# A nanobody against a bacterial response regulator

How can one binder cover greasy side chains while satisfying the amides and acids beside them? That is the problem on this response regulator from Dyadobacter alkalitolerans, whose helices and loops mix methionine and leucine with glutamine, asparagine and aspartate.

Target sequence: MFIKTLLKMHILIAEDDQDDQEIIKLALDRLDVNISLKMVENGQQALDYLSLLADDQLPCMAILDMNMPVMNGLQTLELMNAQQRCKQIPKVIFSTSDSADYKAKSLDHGAVDYVVKPLSLKEFVVCLDKMIDYCRGK

Starting nanobody: QVQLQESGGGLVQAGGSLRLSCAVSGITFSSSNMYWYRQAPGKQRELVAIITIDGNTYYADSAKGRFTISRDNTKNTVYLQMDNLKPEDTAVYYCNAYLSEPFYWGQGTQVTVSS

All structures and outcomes here are model predictions, not experimental findings.

Each round mutates the incumbent, the best design so far. Numbering is sequential along each chain and follows no antibody scheme. Residues belong to the binder unless marked as the target's.

## The CDRs on the helical face

How does N33→Y/Y35→F/Y98→E fare?

It is far inferior by the score. In CDR1, N33 and Y35 originally hydrogen-bond to the target's V70 backbone and Q75 respectively, while Y98 in CDR3 bonds to target N72. All three polar groups change, and the variant cannot be placed reliably.

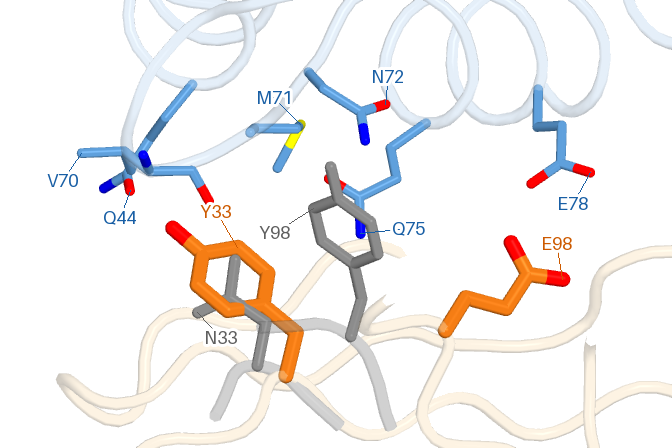
Y98→E and N33→Y near target V70, N72 and Q75, with old side chains gray, new ones orange and target residues blue. These views use one predicted model apiece and draw its polar contacts as dashes; the description keeps to bonds found in a majority of the models.

What does T52→I/Y58→I/F103→Y do?

It is predicted to impair binding severely. In the incumbent's CDR2, T52 grazes target Q44, while Y58 covers target Q44, L47, M71 and L79 and bonds to target D48. F103 in CDR3 rests against target L74. The new contacts are uncertain, but isoleucine lacks Y58's ring and hydroxyl.

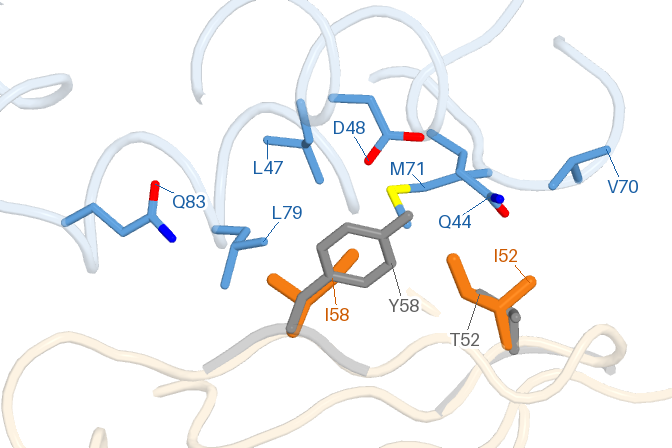
Y58→I and T52→I, overlaid on the earlier pose, near target Q44, D48 and M71.

And I50→V/Y58→I/Y59→G?

A large predicted loss follows, with no dependable structure. Valine shortens the CDR2 side chain lying against target M71 and L79, Y58's ring goes again, and glycine may loosen the backbone that bonds to target Q83.

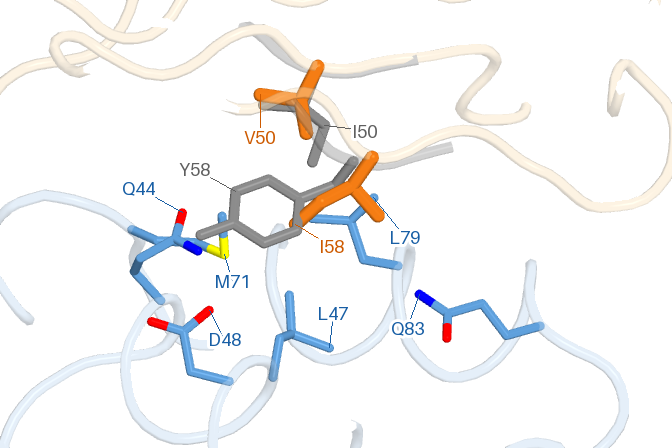
Y58→I and I50→V beside target M71 and L79.

What comes of N33→S/Y98→F?

The pair is expected to hurt badly. Serine shortens the side chain reaching the target's V70 backbone, and phenylalanine lacks a hydroxyl for target N72. The binding mode is unresolved, and neither mutation can be blamed alone.

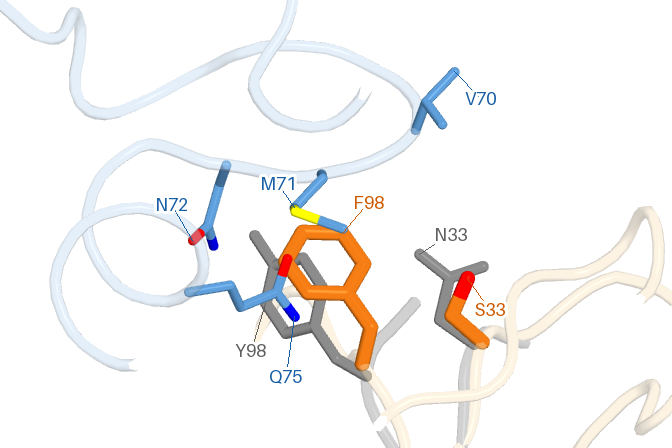
Y98→F and N33→S, overlaid on the earlier pose, near target V70, N72 and Q75.

How about D54→Q/Y98→F?

This is expected to reduce affinity sharply. D54 in CDR2 has no lasting partner, and the variant has no trustworthy placement. Sharing Y98→F with the previous round suggests that the bond to target N72 matters in the starting design.

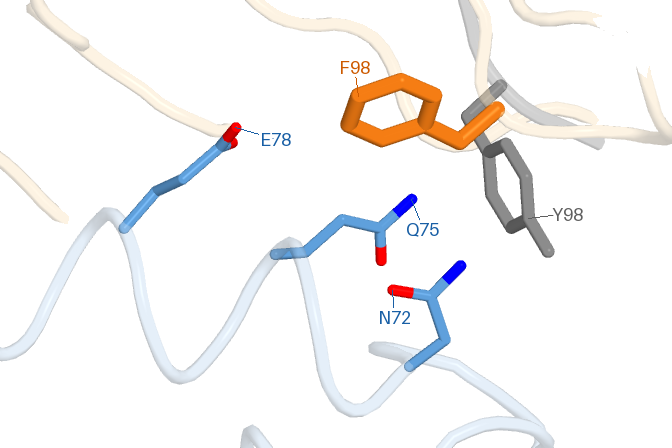
Y98→F beside target N72, Q75 and E78.

## Around position 58

Where does Y35→F/Y58→H/Y98→R stand?

By the score, it is far inferior. It replaces three tyrosines that bond to target Q75, D48 and N72 respectively. No clear arrangement emerges to show whether histidine or arginine could donate those bonds instead.

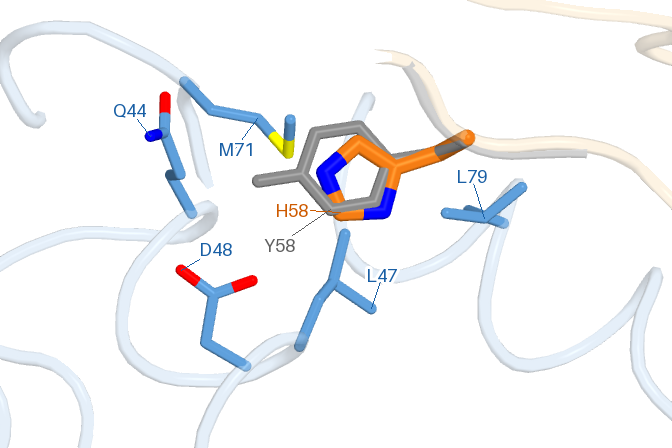
Y58→H, overlaid on the earlier pose, near target L47, D48 and M71.

What follows from Y35→S/Y58→H/E101→A?

The predicted loss is large, and the new geometry is uncertain. Smaller side chains at 35 and 58 probably cover less of target Q75, M71 and L79, while alanine cannot keep E101's bond from CDR3 to target Y102.

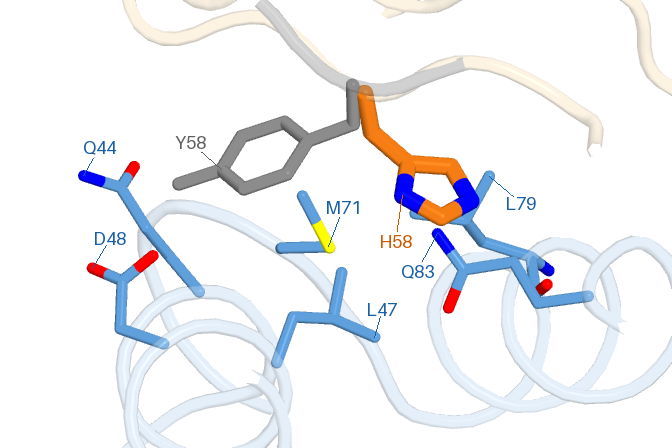
Y58→H, superimposed on the earlier pose, near target Q44, D48 and L79.

Does Y58→S/Y59→F help or hurt?

It is expected to hurt greatly, so the starting design remains the incumbent. Y59 bonds to target Q83 through its backbone, which phenylalanine retains. Losing Y58's broad packing therefore seems the likelier cause, though no reliable structure confirms it.

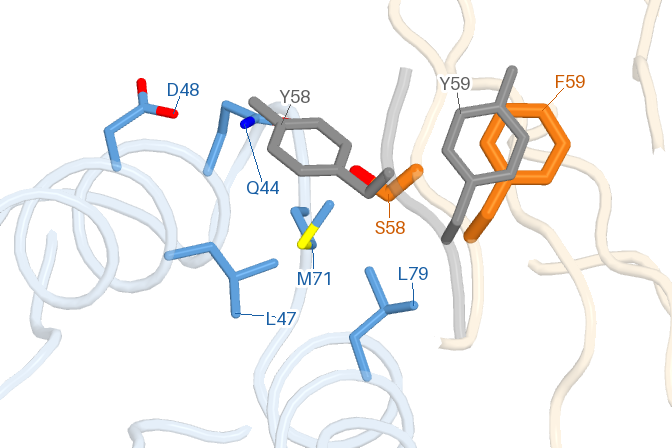
Y58→S and Y59→F near target L47, D48, M71 and L79.

## Position 33 and CDR3

What happens with N33→S/S100→D?

It is predicted to improve binding and becomes the incumbent. S33 keeps the bond to the target's V70 backbone, while position 100 has no steady contact before or after. T52 now bonds to target Q44 and lies against target V70, and Y58 adds packing with target D48. The smaller serine may let CDR2 settle closer, but its earlier result alongside Y98→F suggests that context matters.

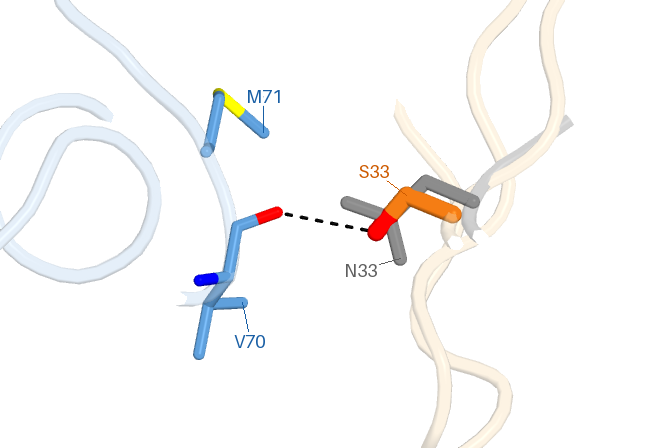
N33→S beside target V70 and M71.

How does S33→T/E101→P compare?

It is far inferior by the score, with no settled pose. Threonine adds a methyl beside the target's V70 backbone. In this incumbent, E101 sits near the like charge of target D101, but leans on target Y102 and forms a salt bridge with target K105. Proline removes the charge and may distort CDR3.

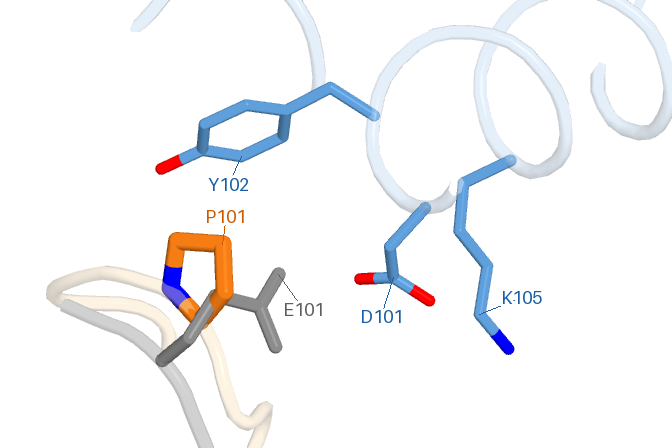
E101→P near target D101, Y102 and K105.

What about Y58→G/E101→G/F103→D?

These are expected to reduce affinity greatly. The glycines strip away Y58's packing and E101's salt bridge, whereas F103 only brushes target K105 in the incumbent. The resulting interface cannot be modelled with confidence.

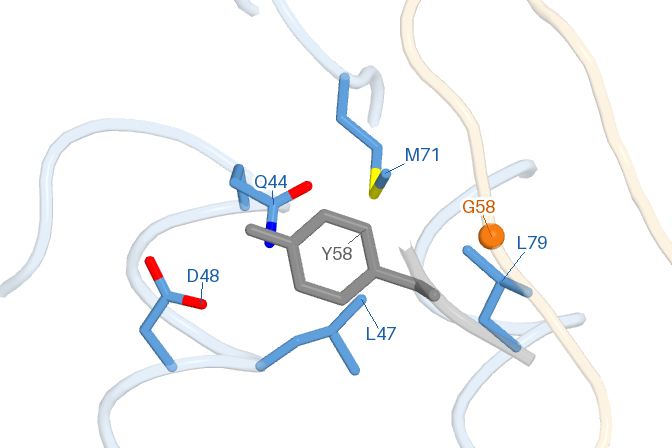
Y58→G near target Q44, L47, D48, M71 and L79.

And S32→A/Y98→F/F103→D?

This variant is far superior by the score and becomes the incumbent. F98 keeps Y98's packing against target N72 and Q75 and adds target V70. Neither A32 nor D103 makes a steady contact, while the binder's framework Q44 gains a bond to the target's D108 backbone.

In the preceding incumbent, Y98 already lacks its bond to target N72. That may explain why dropping the hydroxyl is tolerated now, though none of the three mutations can take sole credit.

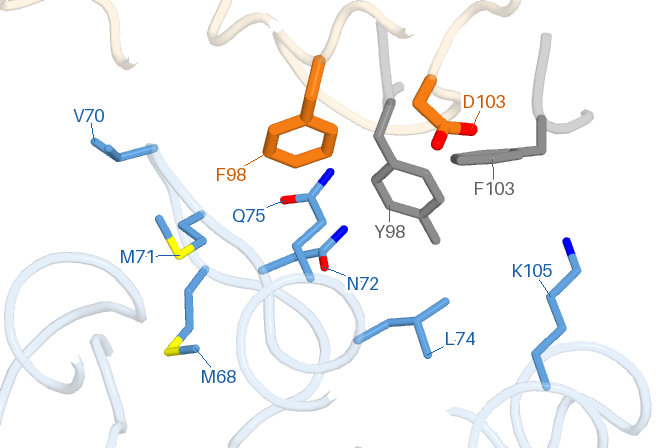
Y98→F and F103→D near target V70, N72, Q75 and K105.

## Position 35 and CDR2

What is the effect of Y35→Q/I50→V?

It brings a large predicted loss. Q35 still bonds to target Q75 but loses the ring's packing. V50 scarcely reaches target M71 and leaves target L79, and the bond to target D108 disappears. Keeping a hydrogen bond apparently cannot offset thinner packing.

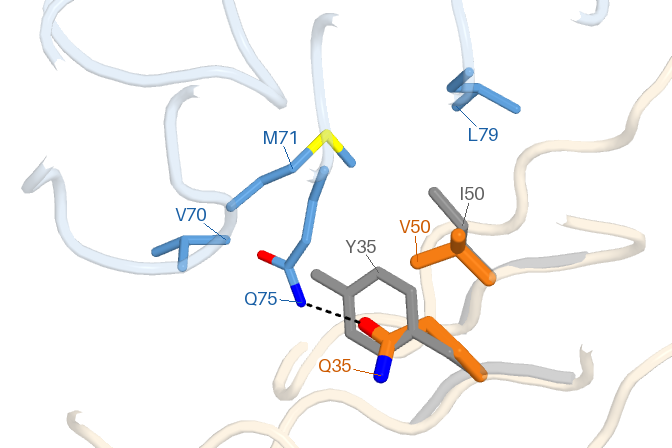
Y35→Q and I50→V beside target M71, Q75 and L79.

How does T52→S/F98→V/E101→N turn out?

It is predicted to impair binding heavily, and its placement is unclear. Serine and valine offer less surface to target V70, which T52 and F98 both touch, and asparagine may fall short of target Y102.

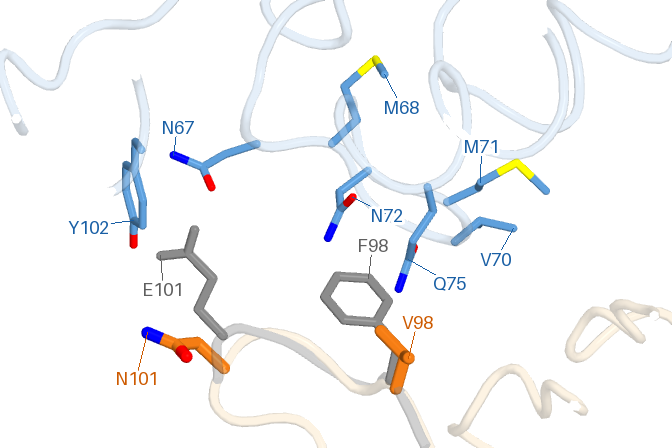
F98→V and E101→N near target V70, N72, Q75 and Y102.

What does Y35→R/T52→I/Y59→V bring?

It is expected to hurt severely, with no convincing pose. Arginine puts a flexible cation where a ring meets target Q75, isoleucine cannot make T52's bond to target Q44, and valine might shift the backbone facing target Q83.

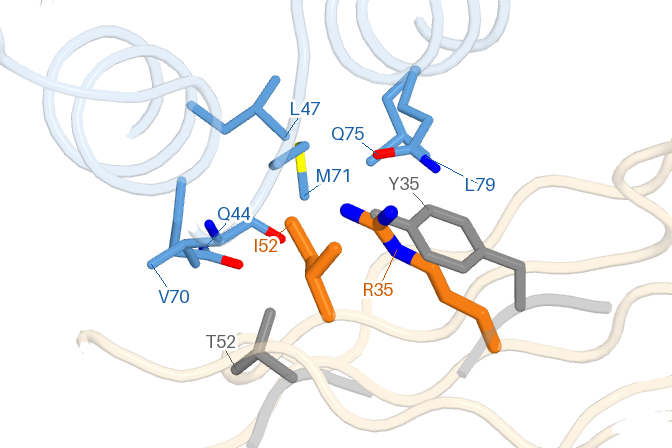
Y35→R and T52→I near target Q44, V70 and Q75.

Where does D54→A/Y59→F land?

It is inferior by the score. F59 keeps the backbone bond to target Q83, but alanine loses the bond that D54 makes to target Q44 in this incumbent. That is a plausible cause, although N56 now rests against the same glutamine.

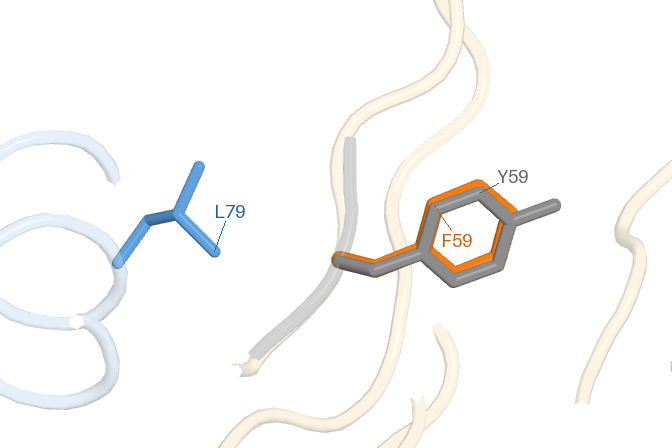
Y59→F near target L79.

How does Y35→Q/Y58→F fare?

It is expected to reduce affinity sharply. Q35 keeps its bond to target Q75 without the packing, while F58 keeps most of its packing but loses target D48 entirely. N56 gains contact with target Q44, but the bonds from binder S33, Q44 and D54 vanish. Each tyrosine seems to do two jobs, packing and bonding, and each replacement does only one.

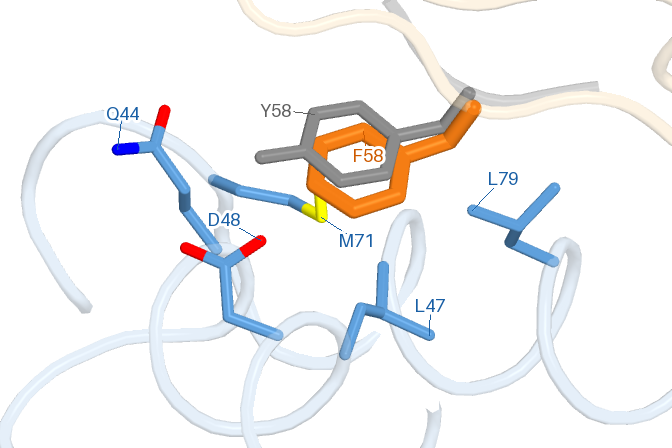
Y58→F beside target Q44, L47, D48, M71 and L79.

## The whole interface

The best design carries S32→A/N33→S/Y98→F/S100→D/F103→D and is far superior to the start by the score.

Its sequence: QVQLQESGGGLVQAGGSLRLSCAVSGITFSSASMYWYRQAPGKQRELVAIITIDGNTYYADSAKGRFTISRDNTKNTVYLQMDNLKPEDTAVYYCNAFLDEPDYWGQGTQVTVSS

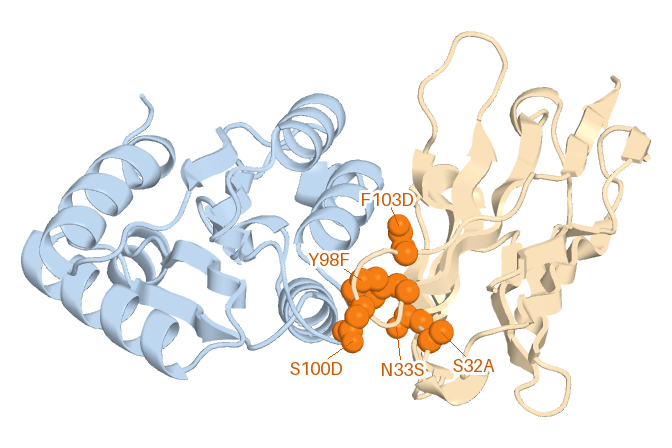
The final complex, with the target pale blue, the binder pale orange and side chains differing from the start as orange spheres.

The predictions favor broad packing edged with hydrogen bonds. Y58 covers target L47, M71 and L79 while bonding to target D48, I50 fills in beside it, and Y35 both covers and bonds to target Q75. F98 suits target V70, N72 and Q75 once S33 and D100 are both present.

Around these, the favored side chains are polar: S33 for the target's V70 backbone, T52 and D54 for target Q44, and E101 for target Y102. The binder's framework Y37, Q44, L47 and D61 also make contacts but remain untested.

The predictions argue against replacing Y35 or Y58, shrinking I50, putting a nonaromatic residue at 98, or altering T52 or E101. Because every round combines mutations, these preferences are inferences about each position.